Researcher: An arginine on one of the target's helices stands out at this site, because both antibody chains reach it. The target is a DUF2218 domain-containing protein from Rothia, possibly just one domain of it, and the binder is an antibody Fv.

Target sequence: MTETPQENTAVPAENQPAENYPAAESLPVRQRAVVATDRPARYIKQLGSHMGRKLGTAELPDGIRLTFNRDGIFRGYGDLRETDGALVMEVRAESDEQAAHLADVLDRHLVRFGERDELTVNFEAVPAS

Starting binder: VH: QVQLVQSGAEVKKPGASVKVSCKAFGYTFTDYYIHWVRQAPGQGLEWVGWIDADDGDTNYAQKFQGRVTMTRDTSISTAYMELSRLRSDDTAVYYCARAPIEGEAFDIWGQGTMVTVSS VL: DIQMTQSPSSVSASVGDRVTIACRASESRVKSVNWYQQRPGKAPQLLIYATTFLQSGVPSRFSGSGSGTDFTLTINSLQPEDFATYYCQQYYSLPITFGGGTKLEIK

Predicted complex (target, then binder):
Amino acid sequence: MTETPQENTAVPAENQPAENYPAAESLPVRQRAVVATDRPARYIKQLGSHMGRKLGTAELPDGIRLTFNRDGIFRGYGDLRETDGALVMEVRAESDEQAAHLADVLDRHLVRFGERDELTVNFEAVPAS
Amino acid sequence: QVQLVQSGAEVKKPGASVKVSCKAFGYTFTDYYIHWVRQAPGQGLEWVGWIDADDGDTNYAQKFQGRVTMTRDTSISTAYMELSRLRSDDTAVYYCARAPIEGEAFDIWGQGTMVTVSS
Amino acid sequence: DIQMTQSPSSVSASVGDRVTIACRASESRVKSVNWYQQRPGKAPQLLIYATTFLQSGVPSRFSGSGSGTDFTLTINSLQPEDFATYYCQQYYSLPITFGGGTKLEIK
């Protein structure tokens, strides 16, 4: 009888304390999408619940912040905020390429959850400030 | 080391079912999706579907809807794909692969399981 | 379903050559692709994710780029181990789809 190797459970990606993440305002690249919907809070809850099982999360006054930190490698933030008649999604990253990647992640997941609503997602650069 | 280990080759008759296993080692199984991709002899790659190892949610390519069932057992870090009502054009190597939530990049693949369907 | 059209279907090249493999998405919503290498008899291996990012352990002679719906894998200074089949993959929409593959053969 061959003994099966003991399964190794990797440590969750949250092995870094929160104070070790860069401040969001220190990240030079911002992109924002304003997605018209009558259910912004529902989508924030769905995205936060689904993605938060695998990413870091923090509460914001009007939404949540996702921290893209898989495997201990910080890639940036994705903020999901409710506003009147819209879901506002904002990514922050160190490079244009990384910001575009995070924007694509949020776009794909939102569109899949909102399949019947035919949501339109257009990320645009936001000037640093 | 991180790896996915699949069950051995299967030979089946048309109309039968096959269940392929995919056991994860060296990482937190529930942090990733498990995708299933098949490759018929001499052909390209064809996506079958995925399972979220955490909550068991699935998505199947339309072509396999109604014939494929993907499950997992988190207590042994193992995913399964069962394909029913087999026919000869289901003959292929079936791969499992993991992908993180921030992309469907399959960074770790199982070794593949040959499923041969012959009358 | 989103189709990924890969060209050429095969290419013959020599060690030291530069090779470019193209992949075109059928829809402009595809903003990014992944690239895989498959050696004969082996599982595919990830080379490049999200169009330009090199997977850990992949040699720097591999690079990826994209513009519009056109995506490119470039291999500089081919090595003997690079003779394999290469696949692109879109992941914007389900079902996940792959290009038809490009077989790179020794000349």

Modeller: That arginine is R108. Target residues have no prefix, H: and L: mark the binder's heavy and light chains, and numbering runs sequentially along each chain. Every structure and binding outcome here is a computed prediction, with nothing measured in an assay.

Researcher: Is any binding penalty predicted from H:T28M?

Modeller: None, and no bonus either. In CDR-H1, threonine rests against T9, whereas methionine lies against V11. This looks like an even trade near the target's N-terminus. The starting design remains the current lead.

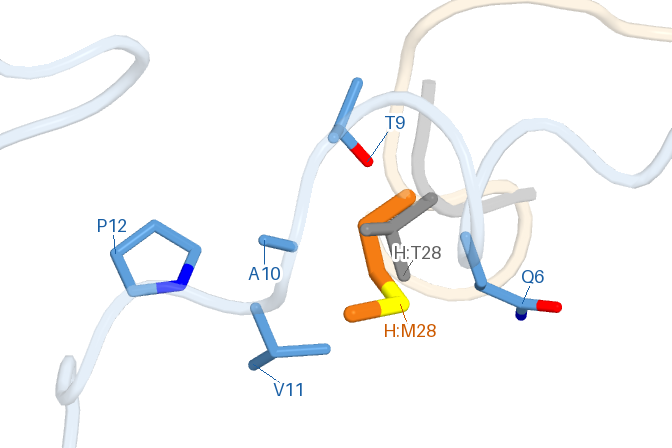
H:T28M near T9 and V11, with the old side chain gray, the new one orange and target residues blue. The close-ups each come from a single predicted structure, whose polar contacts are dashed; a bond that most other predictions lack is treated as absent in the text.

Researcher: Does the candidate with H:D55W and H:E104Y retain less predicted affinity than the current lead?

Modeller: Yes, far less. H:D55 in CDR-H2 forms a salt bridge with R53, and H:E104 in CDR-H3 pairs with R108 and R112. The candidate cannot be placed reliably, so its contacts are unknown. Replacing acids with bulky aromatics plausibly spoils the charge match, but neither edit can be blamed individually. Both are dropped.

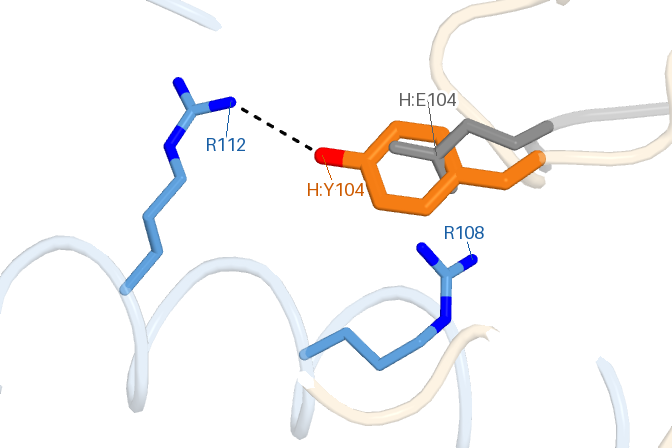
H:E104Y with target residues R108 and R112.

Researcher: How would you describe the impact of H:G103R with L:T52V on binding?

Modeller: Positive, the prediction says. In CDR-L2, valine settles against E97, which threonine only grazes. In CDR-H3, a glycine that skims R108 becomes an arginine near R70 and R75, where like charges would ordinarily repel. The binder also shifts: H:D31 replaces H:D52 as the salt-bridge partner of K54, and L:F53 meets H101. The benefit may come from this rearrangement, though the edits' shares are unclear. Both enter the current lead.

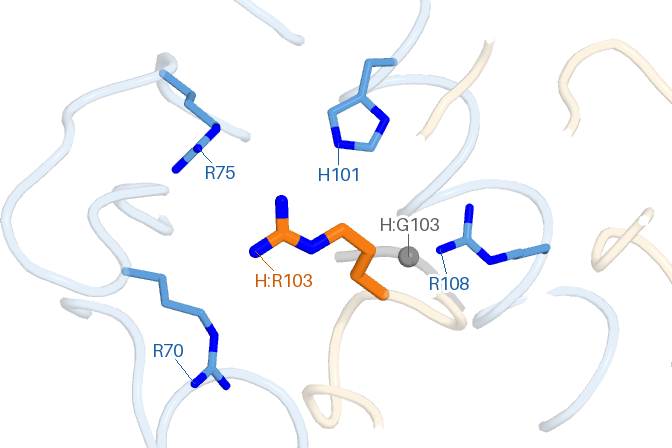
H:G103R among R70, R75, H101 and R108.

Researcher: What would you expect if H:D31Y were applied?

Modeller: Expect weaker binding. This CDR-H1 position gives up its salt bridge with K54 for a backbone hydrogen bond to R70. H:D52 picks up K54, but H:Y32 loses its hydrogen bond to R70, and H:E102 loses contacts with L55 and R108. The ring may unsettle its surroundings, and aspartate stays.

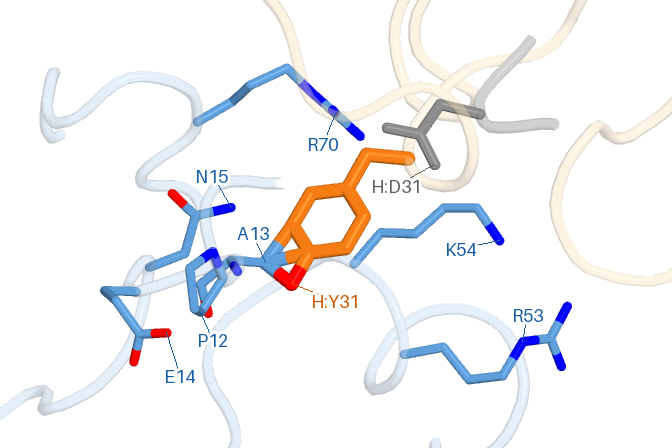
H:D31Y near R53, K54 and R70.

Researcher: Any modelled penalty from H:D31K with L:S93R?

Modeller: None to speak of, nor a bonus. Lysine gives up the K54 salt bridge but lies along K54, hydrogen-bonds to the R53 backbone and reaches R70 through its own backbone. Position L:93 in CDR-L3 has no lasting target contact either way. That salt bridge therefore seems replaceable. The current lead is unchanged.

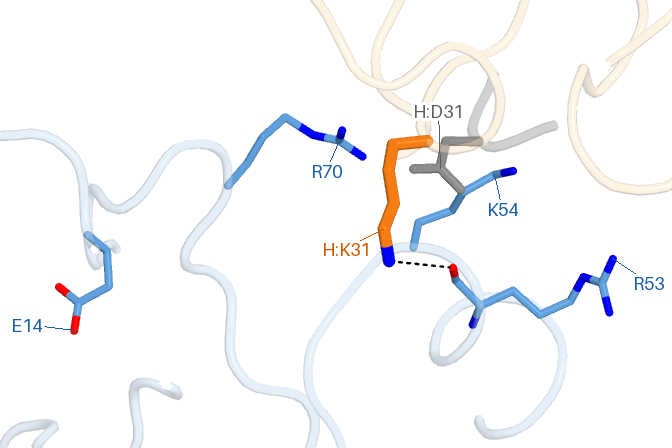
H:D31K with E14, R53, K54 and R70.

Researcher: Is the candidate with H:Y33N and H:E102Q predicted to retain less affinity?

Modeller: Yes, much less. H:Y33 in CDR-H1 only brushes H50. H:E102 in CDR-H3 sits against M51, L55 and R70, forms a salt bridge with R70 and bonds to R108 through its backbone. No dependable placement emerges for the candidate. Losing the glutamate's charge is a reasonable suspect, although losing the ring may matter too. Neither edit is kept.

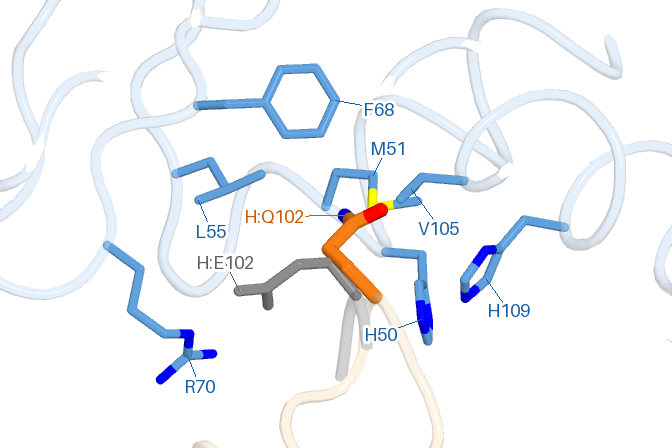
H:E102Q, laid onto the earlier design's pose, near M51, L55, F68 and R70.

Researcher: How would you describe the impact of H:E104W with L:A50Y?

Modeller: Strongly negative for predicted binding. Tryptophan leans on R112 but cannot replace the glutamate's salt bridges to R108 and R112. In CDR-L2, tyrosine keeps alanine's contact with H101, adds A100 and D104, and hydrogen-bonds to the A100 backbone. The lost charge pairing may outweigh that extra contact, or the larger ring may itself be unhelpful. Both edits are set aside.

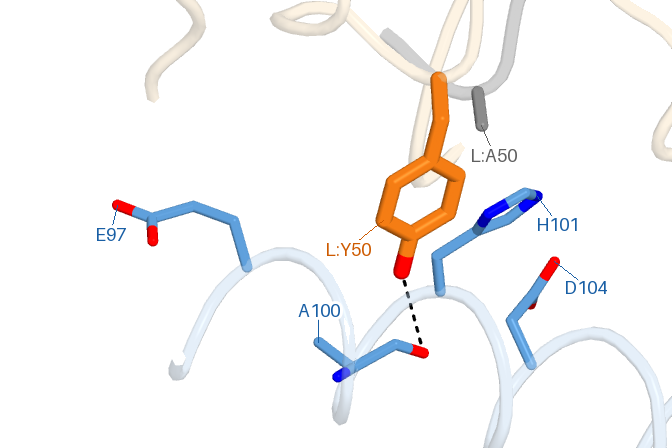
L:A50Y beside E97, A100, H101 and D104.

Researcher: What would you expect from H:Y32Q?

Modeller: Expect far weaker binding. This CDR-H1 tyrosine lies against R70 and hydrogen-bonds to it, while glutamine loses that hold and hardly reaches K54. An aromatic ring offers arginine a broad, flat surface, which probably explains why a flexible amide substitutes poorly. Tyrosine stays.

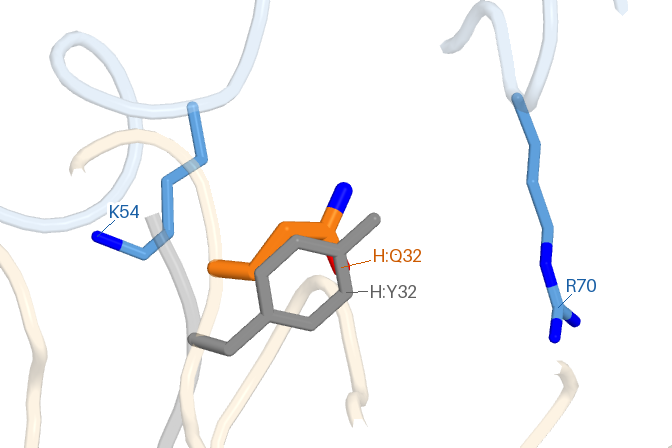
H:Y32Q with K54 and R70.

Researcher: Any predicted penalty from H:R103P with L:I96V?

Modeller: None, and no gain either. Proline rests on R75 and removes the positive charge near R70 and R75, while L:96 in CDR-L3 makes no consistent contact before or after. Any relief from repulsion may be offset by losses such as the backbone hydrogen bond from H:I101 to H109. The current lead stands.

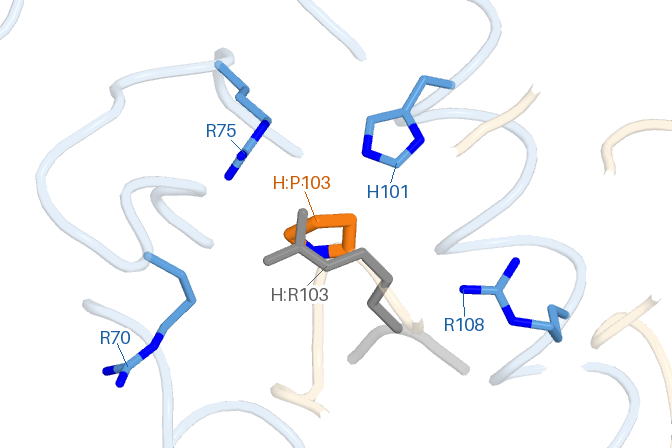
H:R103P among R70, R75, H101 and R108.

Researcher: Does the candidate with H:D31Y and L:Y91K retain less computed affinity?

Modeller: Yes, it retains less. In a shifted pose, H:Y31 trades the K54 salt bridge for packing and a hydrogen bond with R70. In CDR-L3, L:Y91 lies against R108 and bonds to R112 through its backbone. Lysine loses both and puts a positive charge beside R108. That looks unfavorable, but H:D31Y also fares worse alone, so the lysine's share is uncertain. Neither is carried forward.

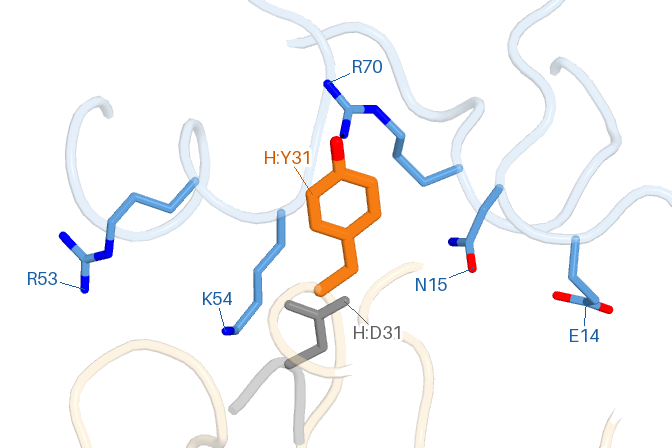
H:D31Y near E14, N15, R53, K54 and R70.

Researcher: How would you describe the impact of L:Y91M?

Modeller: Negative, as modelled. Methionine preserves the backbone hydrogen bond to R112 but loses the packing against R108. With no charge introduced, this suggests that side-chain contact with R108 matters, although heavy-chain contacts change too. The edit is dropped.

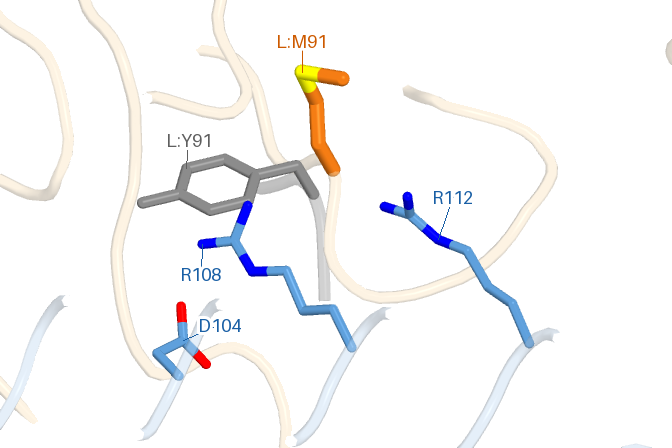
L:Y91M with D104, R108 and R112.

Researcher: What would you expect if H:P100S and L:I96M were applied?

Modeller: Expect stronger binding. In CDR-H3, proline rests on R70, whereas serine hydrogen-bonds to D71. The methionine just reaches R112, where isoleucine has no stable contact. The pose moves, with H:D31 pairing with R70 and H:Y32 bonding to D71. A small hydrogen-bond donor plausibly suits that acid, though the edits are not separated. Both join the current lead.

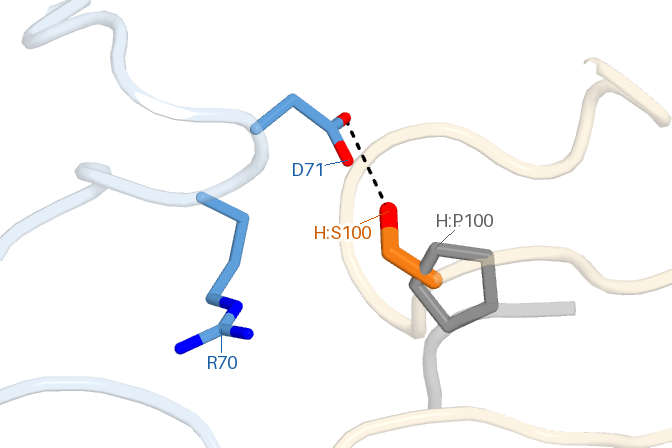
H:P100S beside R70 and D71.

Researcher: Any predicted penalty from L:Y91V?

Modeller: None; the prediction is a bonus. Valine keeps the tyrosine's packing against R108 and its backbone hydrogen bond to R112. Meanwhile, H:R103 gains contact with R75 and a backbone bond to R108, and H:E104 bonds to H109. A compact, branched side chain may let CDR-H3 settle while holding the R108 contact that methionine and lysine lose, though those edits sit in an earlier design. This candidate becomes the current lead.

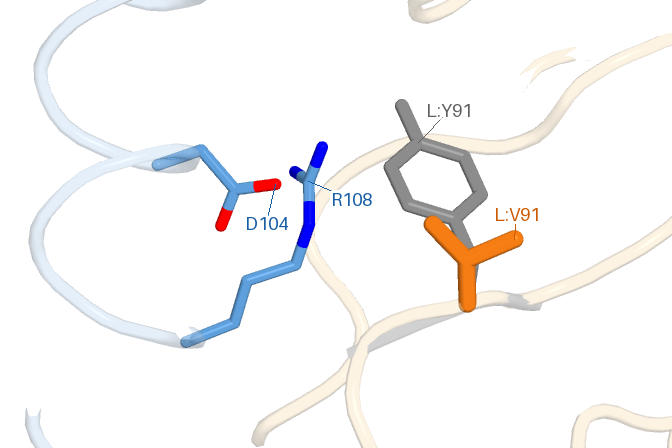
L:Y91V with D104 and R108.

Researcher: Does the candidate with H:D55E and H:R103S retain less predicted affinity?

Modeller: No, about the same. Glutamate keeps the aspartate's contact with R53 and adds a salt bridge. H:R103 now pairs with D71 while lying against the like-charged R75. Serine leaves R75, hydrogen-bonds to D71 and keeps the backbone bond to R108. Gains and losses may cancel, and the current lead stays.

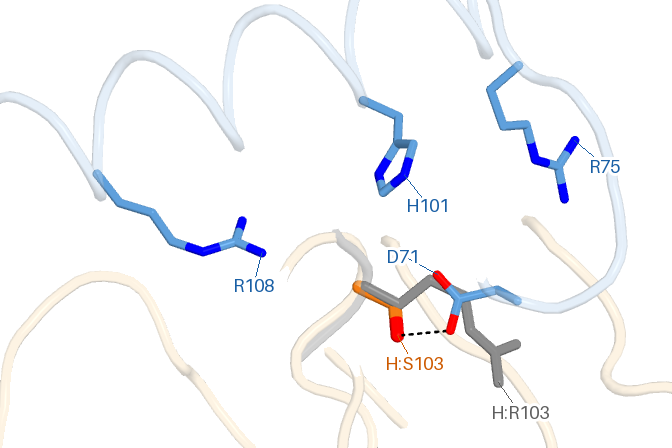
H:R103S among D71, R75, H101 and R108.

Researcher: How would you describe the impact of H:S100P with H:R103K?

Modeller: Negative, by the prediction. Proline still touches R70 but loses serine's hydrogen bond to D71. Lysine remains near the positive R75 without arginine's D71 salt bridge or backbone bond to R108, and the pose shifts. Both positions let go of D71, which may explain the decline. Neither edit is kept.

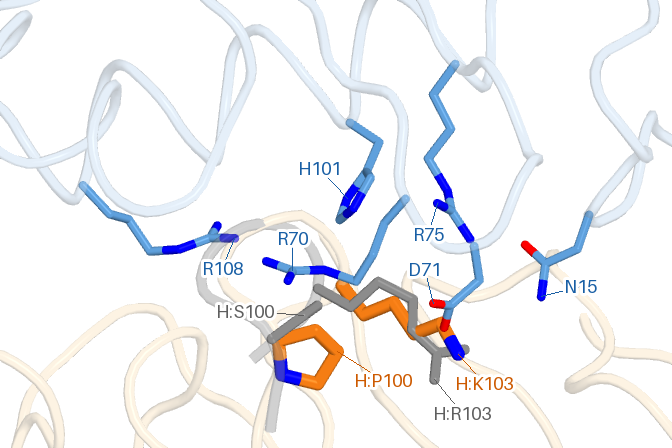
H:R103K and H:S100P near R70, D71, R75 and R108.

Researcher: Which design comes out best overall?

Modeller: The one carrying H:P100S, H:G103R, L:T52V, L:Y91V and L:I96M. It is predicted to bind far better than the start, and its interface is modelled with confidence.

Final binder: VH: QVQLVQSGAEVKKPGASVKVSCKAFGYTFTDYYIHWVRQAPGQGLEWVGWIDADDGDTNYAQKFQGRVTMTRDTSISTAYMELSRLRSDDTAVYYCARASIEREAFDIWGQGTMVTVSS VL: DIQMTQSPSSVSASVGDRVTIACRASESRVKSVNWYQQRPGKAPQLLIYATVFLQSGVPSRFSGSGSGTDFTLTINSLQPEDFATYYCQQVYSLPMTFGGGTKLEIK

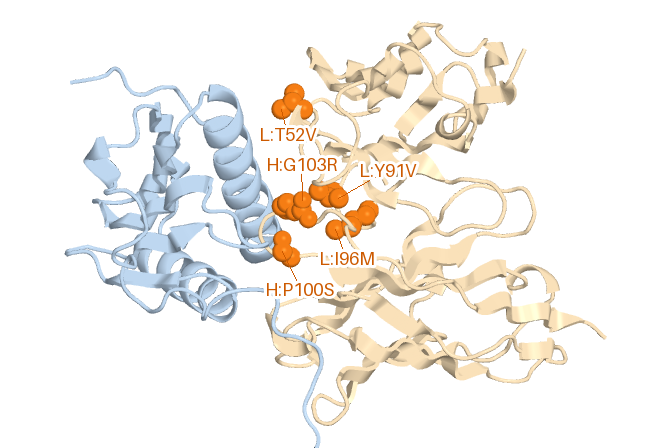
The whole final complex, with the target pale blue, the binder pale orange and side chains that differ from the start as orange spheres.

Researcher: What does this target want from a binder?

Modeller: The predictions favor a CDR-H3 that brings acids to the target's arginines, with H:E102 by R70 and R75 and H:E104 by R108 and R112. Alongside them, the hydrophobic H:I101 nestles among H50, M51, K54, L55 and H109, although no edit probes it. They favor tyrosine at H:32 by R70 and D71, and compact valine at L:91 against R108. Serine at H:100 bonding to D71 and valine at L:52 against E97 also belong to improved designs, but that evidence comes from paired edits.

Positions H:28 and H:103 appear more tolerant, and H:55 seems to accept either acid. The predictions argue against glutamine at H:32, tyrosine at H:31, and long, flexible side chains at L:91 that lose R108. Every candidate that removes a CDR-H3 glutamate fares far worse, always alongside another edit, so the cautious course is to keep both charges.